# Fitting a nanobody to a radical SAM protein

This site on a bacterial radical SAM protein mixes exposed aromatic rings, prolines and leucines with charged side chains and open backbone groups. A binder has to cover the nonpolar surface while offering partners to any polar groups that it takes away from water. All structures and outcomes here were computed predictions, not laboratory measurements.

Target sequence: MVEAGKKVKEAGISLSLTIILGLGGVERSKEHVFETARILTEIDPDYAGALTLTLVPGTPLYEQWQRNEFHPLTPFQFLEELRLIIENSDFTDCFFSSMHASNYLSLRGNLPRDKDRMLAELKEVLAARNPALLRPEFLRGL

Starting nanobody: QVQLQESGGGLVQPGGSLRLSCAASGTTLSLSNTGWYRQAPGKERELVASILYQGPIKYAESVEGRFTISRDNVKNTLYLQMNSLKPEDTAMYYCRDEEYDSWGQGTQVTVSS

Modelled complex:
Amino acid sequence: MVEAGKKVKEAGISLSLTIILGLGGVERSKEHVFETARILTEIDPDYAGALTLTLVPGTPLYEQWQRNEFHPLTPFQFLEELRLIIENSDFTDCFFSSMHASNYLSLRGNLPRDKDRMLAELKEVLAARNPALLRPEFLRGL
Amino acid sequence: QVQLQESGGGLVQPGGSLRLSCAASGTTLSLSNTGWYRQAPGKERELVASILYQGPIKYAESVEGRFTISRDNVKNTLYLQMNSLKPEDTAMYYCRDEEYDSWGQGTQVTVSS
């Protein structure tokens, strides 16, 4: 992934990268954050989007959850993952959008320019831990 | 501050039914991963049933087909309907909110002839 991404940018083609929050579950969340931040920093994409893991019946991860072998994140735990990824990633010029976090907080911006603003917003929501700060999914983007 | 209050436990004969309730404040259960756990004397606490905020539900094998977890988002209350109760279901039952890592004080269920 990293080497392929660098080759695309070297050719002058715009690069968009999607990351998935929560792939490590509760137990491996920090490891997932660290590896994701490293990959984002090394690839340095022009566009990046974060999606929230959804457990789908019939998939291996869903079966692991059924067997108590995978513990999925909650909304605030997803936001903590997102905060840490943004905090520990370095970009030169990237439009970053979080579909999950944006739906709760409308979190979008250009990195690095908007990094401090985006982190301050996430930290405020996370410190309050107030569910009312998370907008219902059906009200987002409408 | 999160508070979870269980109720609905009691003494019941084998084959009977009980409905446990967990009233929550300081958290929105529909935005959290929640569940029922139980602990029998001398045993470790075990998962009975859970419901993810996204909707998926799972049950321990020992209760599947007999117990039903549900959530009332208007009342912010988690339920456990327990049917066909057996002596081995005797335990203290706890409600958990994973977002805040919060537990209720528990409600005793005793199944005895």

Numbering runs sequentially along each chain and follows no antibody scheme. Each round was built on and compared with the reference, the best design up to that point.

## CDR2 and the surface around target W65 and P75

In round 1, Y53L was predicted to be strongly deleterious. The binder's tyrosine had lain against target T74, P75 and F78, and with leucine the complex could not be modelled reliably. A broad, flat ring probably suits this proline and phenylalanine surface better than a short, branched chain.

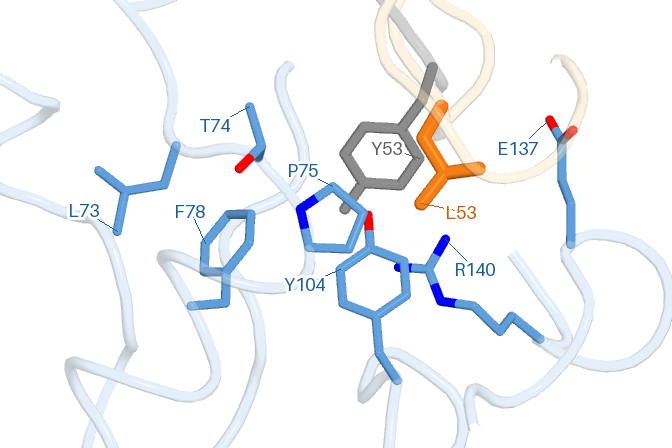
Y53L near target T74, P75 and F78, with the old side chain in gray, the new one in orange and target residues in blue. Here and below, any dashes link polar atoms that lie close in one sampled model; some don't hold up in repeat predictions, and the text doesn't count them.

In round 2, P56L was predicted to improve binding and was carried forward. Proline had reached only target W65, whereas leucine also met target L55 and Y62. The longer side chain likely buried more of this hydrophobic cluster.

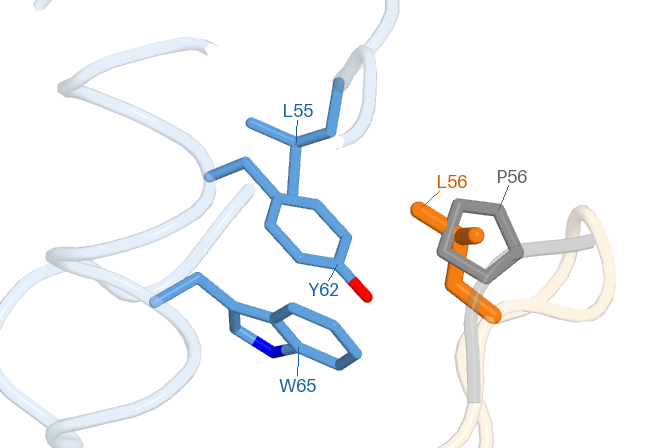
P56L beside target L55, Y62 and W65.

Round 3, L56Y/E99W, was predicted to impair binding. Tyrosine kept leucine's partners, reached target P57 and hydrogen-bonded to the backbone of target L55. In CDR3, however, tryptophan traded glutamate's hydrogen bond to target T74, packing against F76 and salt bridge with R129 for contact with Q77. Those losses may have outweighed any gain in CDR2.

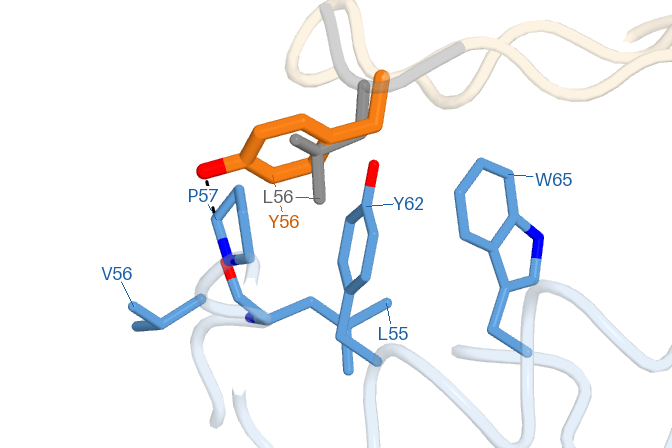
L56Y beside target L55, P57, Y62 and W65.

For L31V/L52W in round 4, the prediction was strongly deleterious. Binder L31 had touched target P131, and binder L52 had rested against target W65 and P72. No dependable binding mode remained. Tryptophan may have been too bulky there, though the two mutations were not separated.

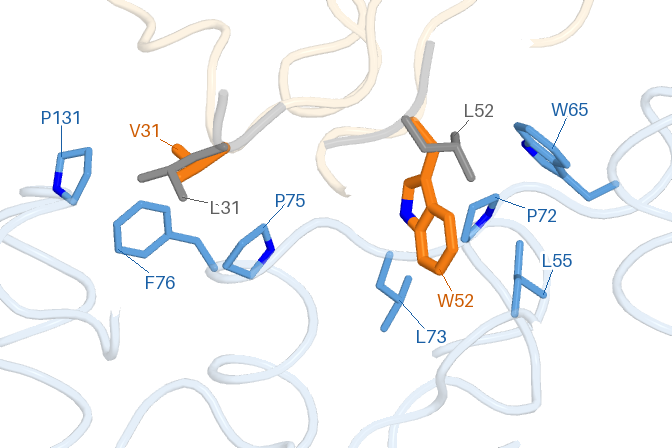
L52W and L31V with target W65, P72 and P131.

Round 5 tested N33D/L56P, which was predicted to impair binding severely. It undid the leucine gain and put a negative charge in CDR1, where asparagine had hydrogen-bonded to the backbone of target P72. The nanobody no longer had a well-defined placement. Since the starting design had docked with proline at 56, suspicion fell on aspartate, which cannot donate a hydrogen bond to a backbone carbonyl.

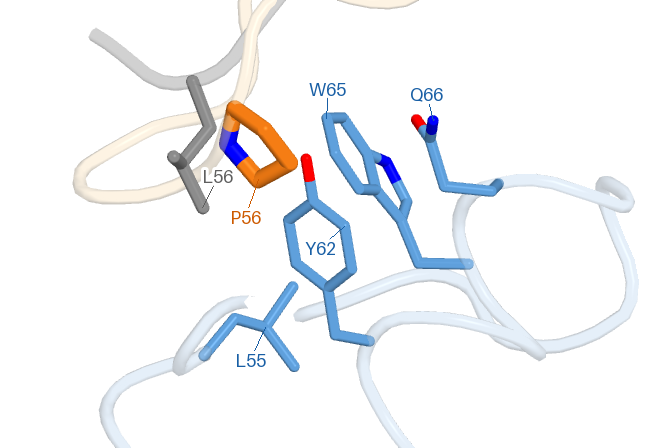
L56P near target L55, Y62 and W65, with the variant laid onto the earlier pose.

## Binder positions 28 and 58

In round 6, T28M/K58Q was predicted to be strongly deleterious. Binder T28 had only grazed target P131, but K58 had lain along target W65 and Q66 and hydrogen-bonded to N68 and the W65 backbone. The variant gave no trustworthy complex, plausibly because glutamine lacks lysine's reach and charge.

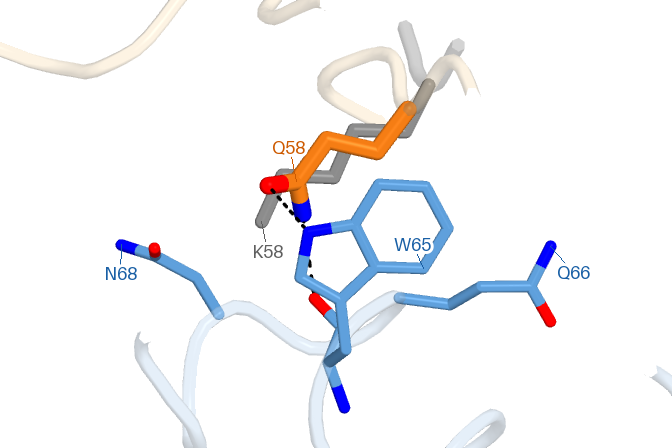
K58Q beside target W65, Q66 and N68.

T28I/K58E, in round 7, was predicted to impair binding greatly, and its placement was again uncertain. Glutamate reversed the charge and removed the donor for lysine's hydrogen bonds. That was the likelier cause, although position 28 changed too.

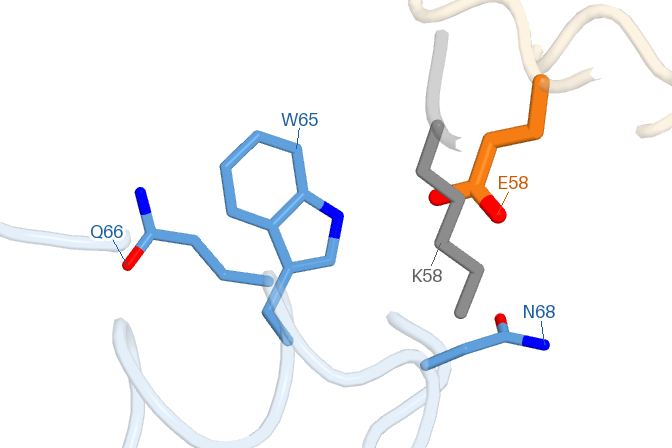
K58E beside target W65, Q66 and N68.

Round 8, T28Y/I57T, was predicted to be beneficial and became the reference. Tyrosine lay against target L134, R135 and L139 and hydrogen-bonded to the backbone of the first two. The nanobody shifted, so that binder L31 left target P131, while binder Y100 gained that contact and a hydrogen bond to the target R129 backbone. Binder position 57 stayed peripheral, which pointed to the tyrosine without isolating its effect.

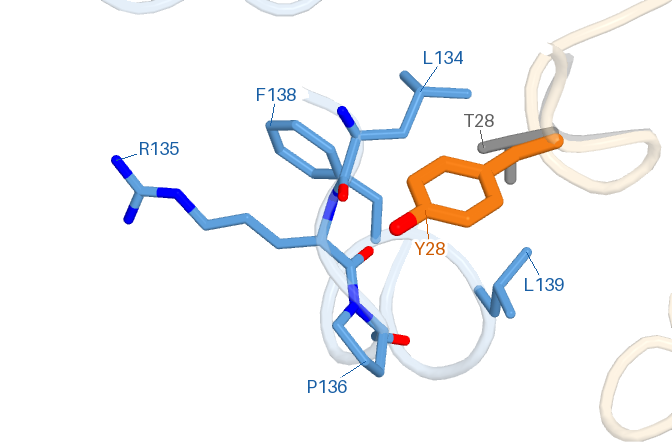
T28Y near target L134, R135 and L139, with the old binder laid onto the new pose.

## CDR1 and the surface around target F76 and L139

In round 9, L31M was predicted to be neutral and was not kept. Leucine by then sat against target P75, F76, Y104 and L142. Methionine kept the first two and reached P131, while binder Y28 moved from target L134 and L139 to P131, and binder Y100 lost that proline. One set of nonpolar contacts seemed to substitute for another.

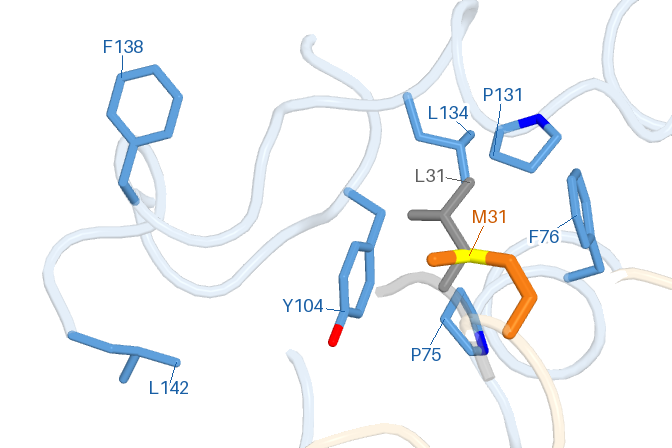
L31M among target P75, F76, Y104, P131 and L142.

Round 10 brought T27F/Q54E, which was predicted to improve binding, and both mutations entered the reference. The contacts did not explain why. Binder F27 merely brushed target L134, and position 54 had no consistent partner before or after. Binder Y28 and Y53 even lost their packing against target L134 and T74, respectively.

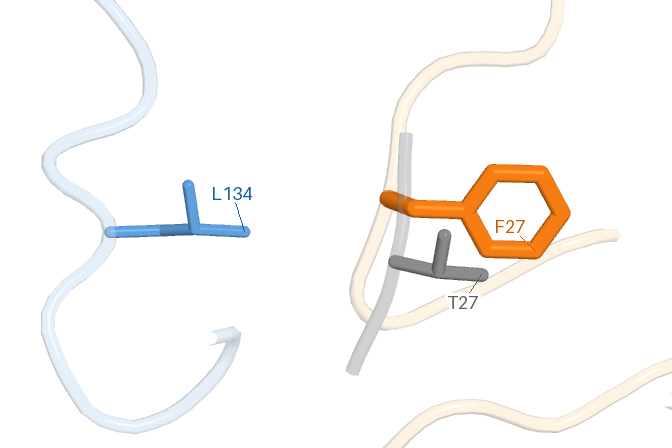
T27F near target L134.

In round 11, L31Y/E99W was predicted to be strongly deleterious. Tyrosine reached target P136 but gave up F76 and L139. Tryptophan lay against target F76, Q77 and R129, without the T74 hydrogen bond or the salt bridge, and binder V2 and Y100 both left target P131. The added aromatic surface apparently could not replace those interactions.

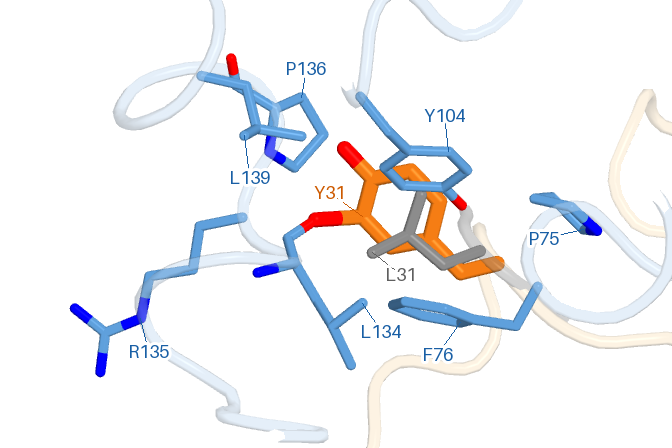
L31Y among target P75, F76, Y104, P136 and L139.

## The binder leucines at 31, 52 and 56

L52P, in round 12, was predicted to impair binding severely. Leucine had spanned target W65 and P72, and no credible docking emerged without it. Proline has less reach and no backbone NH, so it may have both lost that packing and distorted CDR2.

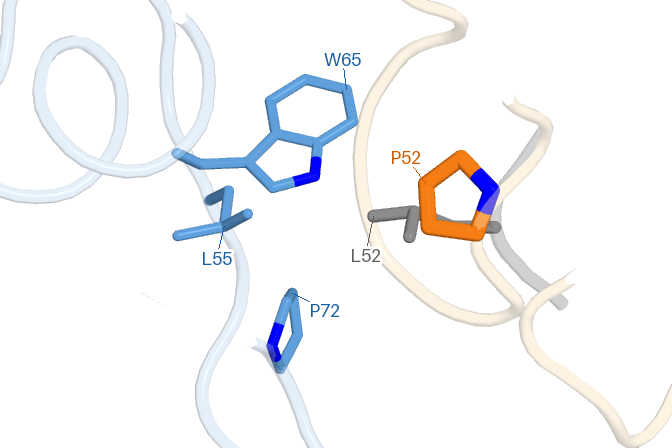
L52P near target W65 and P72, with the variant laid onto the earlier pose.

Round 13, L31P/L56F, was predicted to be deleterious. Phenylalanine added target L55 and P57 to leucine's partners, while proline exchanged target Y104 and L139 for P131. As the nanobody moved, binder N33 lost its hydrogen bond to the target L73 backbone and binder E99 left target F76. Extra contact in CDR2 seemed not to offset these losses.

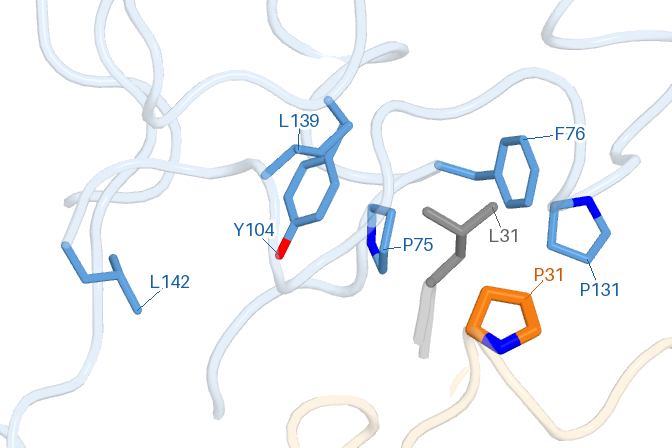
L31P among target P75, F76, Y104, P131 and L139.

For L56Y/E99F in round 14, the prediction was a large impairment of binding. Tyrosine gained target P57, but phenylalanine could only lean against target Q77 and R129, with none of glutamate's polar bonds. The pose shifted, and binder N33 and Y100 each lost a hydrogen bond to the target backbone. As in round 3, position 99 was the likelier cause.

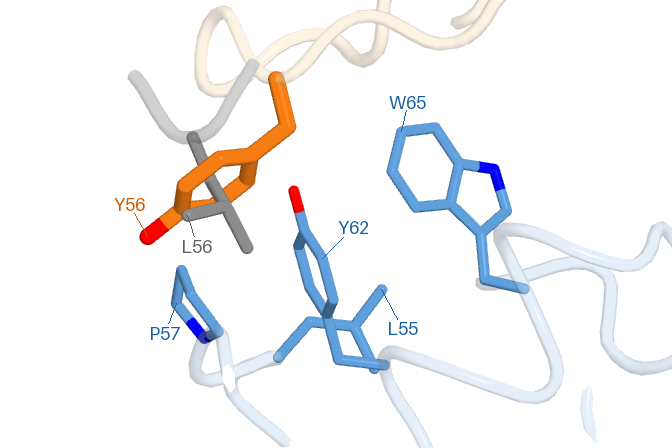
L56Y beside target P57, Y62 and W65.

## Binder position 28 and CDR3

In round 15, Y28F/L31F was predicted to impair binding. In a shifted pose, binder F28 touched target P131 instead of P136 and L139, and binder F31 retained only target Y104. The missing hydroxyl, the bulkier residue at 31, or both may have displaced CDR1.

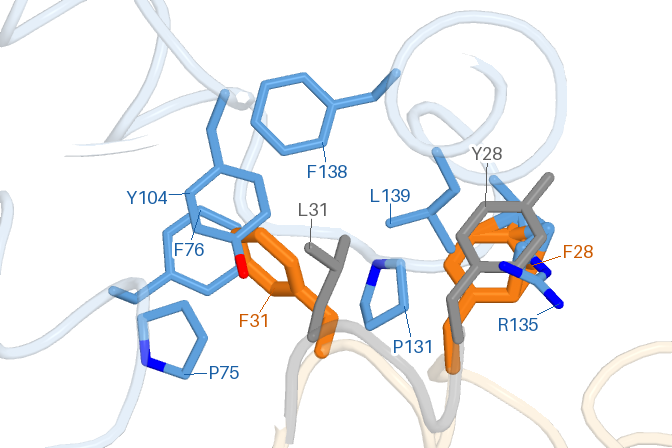
L31F and Y28F with target P75, F76, Y104, P131 and L139.

Round 16 tested Y28D/K58N, which was predicted to be deleterious. Aspartate lost the ring's contacts with target P136 and L139. Asparagine stayed against target W65 and Q66, but hydrogen-bonded to the Q66 backbone in place of N68 and the W65 backbone. The nanobody moved, and either shortened side chain could have contributed.

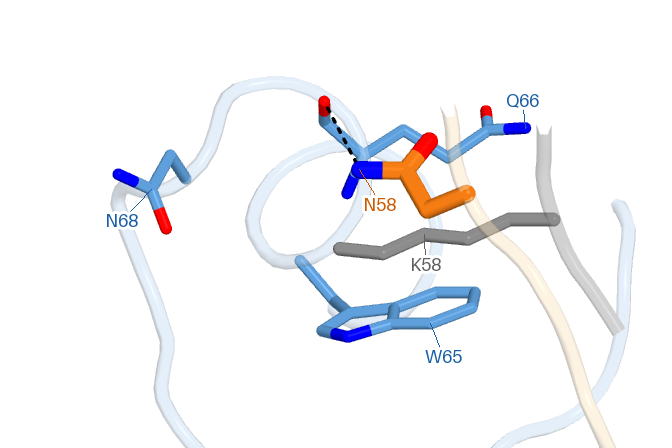
K58N beside target W65, Q66 and N68.

In round 17, E99D was predicted to be strongly deleterious. Aspartate kept the hydrogen bond to target T74 but lost F76 and the R129 salt bridge. The pose shifted, costing binder N33 and Y100 hydrogen bonds to the target backbone. Because this lone mutation preserved the charge and removed just one methylene, reach appeared to be critical.

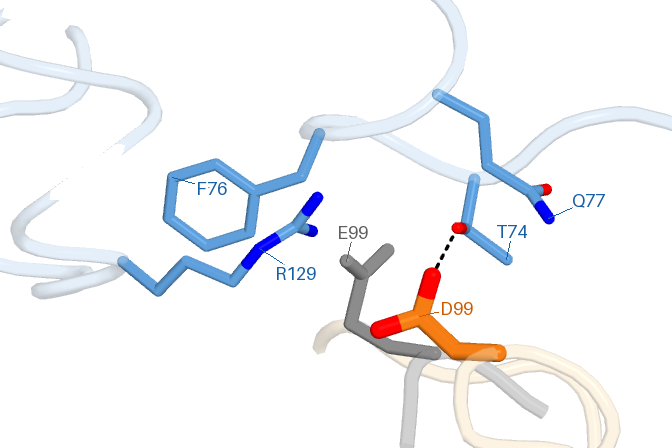
E99D among target T74, F76, Q77 and R129.

Y28T/E98Y, in round 18, was predicted to impair binding greatly. Threonine fell back from target P136 and L139 to P131, while binder position 98 remained marginal. As the nanobody shifted, its L31 left target P75 and its N33 lost the bond to the target L73 backbone. Removing the ring at 28 was the more plausible cause.

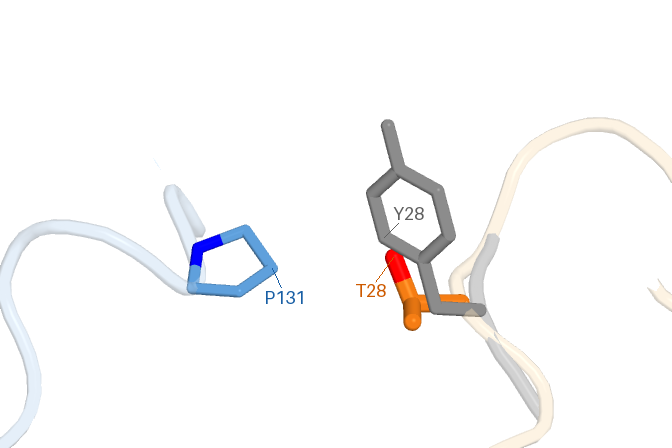
Y28T near target P131, with the old binder laid onto the new pose.

## The whole interface

The best design came from round 10. It carried T27F/T28Y/Q54E/P56L/I57T and was predicted to bind far better than the start, with a confidently modelled interface.

Final nanobody: QVQLQESGGGLVQPGGSLRLSCAASGFYLSLSNTGWYRQAPGKERELVASILYEGLTKYAESVEGRFTISRDNVKNTLYLQMNSLKPEDTAMYYCRDEEYDSWGQGTQVTVSS

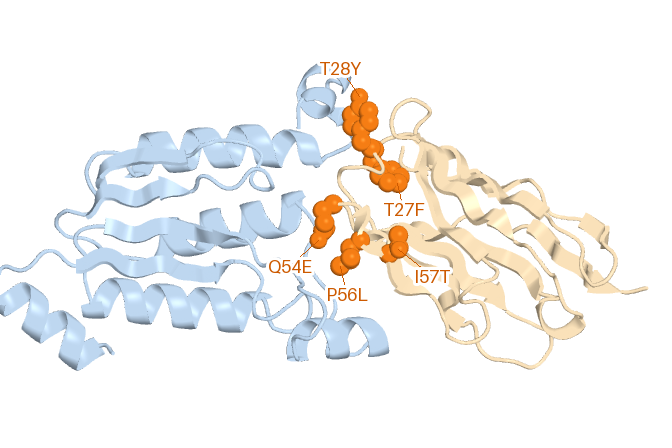
The final complex, with the target in pale blue, the binder in pale orange and side chains that differ from the start as orange spheres.

The predictions favored medium-sized hydrophobic side chains against this target's rings: binder L31 on target P75, F76 and Y104, binder L52 on target W65 and P72, and binder L56 on target Y62 and W65. Methionine was tolerated at 31. Tyrosine was favored at binder position 53, against target P75 and F78, and at 28, against target P136 and L139.

For polar contacts, they favored a full-length glutamate at binder 99 to span target T74 and R129, lysine at 58 to reach target N68 and the W65 backbone, and asparagine at 33 for the target P72 and L73 backbone. Binder V2 and Y100 covered target P131, with Y100 also bonding to the R129 backbone, but neither was varied.

The predictions argued against shortening binder 99, placing proline at 52 or putting leucine at 53. On the weaker evidence of paired mutations, they also disfavored acids at 33 or 58, small residues at 28 and aromatics at 31 or 99. Rings at 56 added contacts, but never enough to yield a predicted gain in the combinations tried.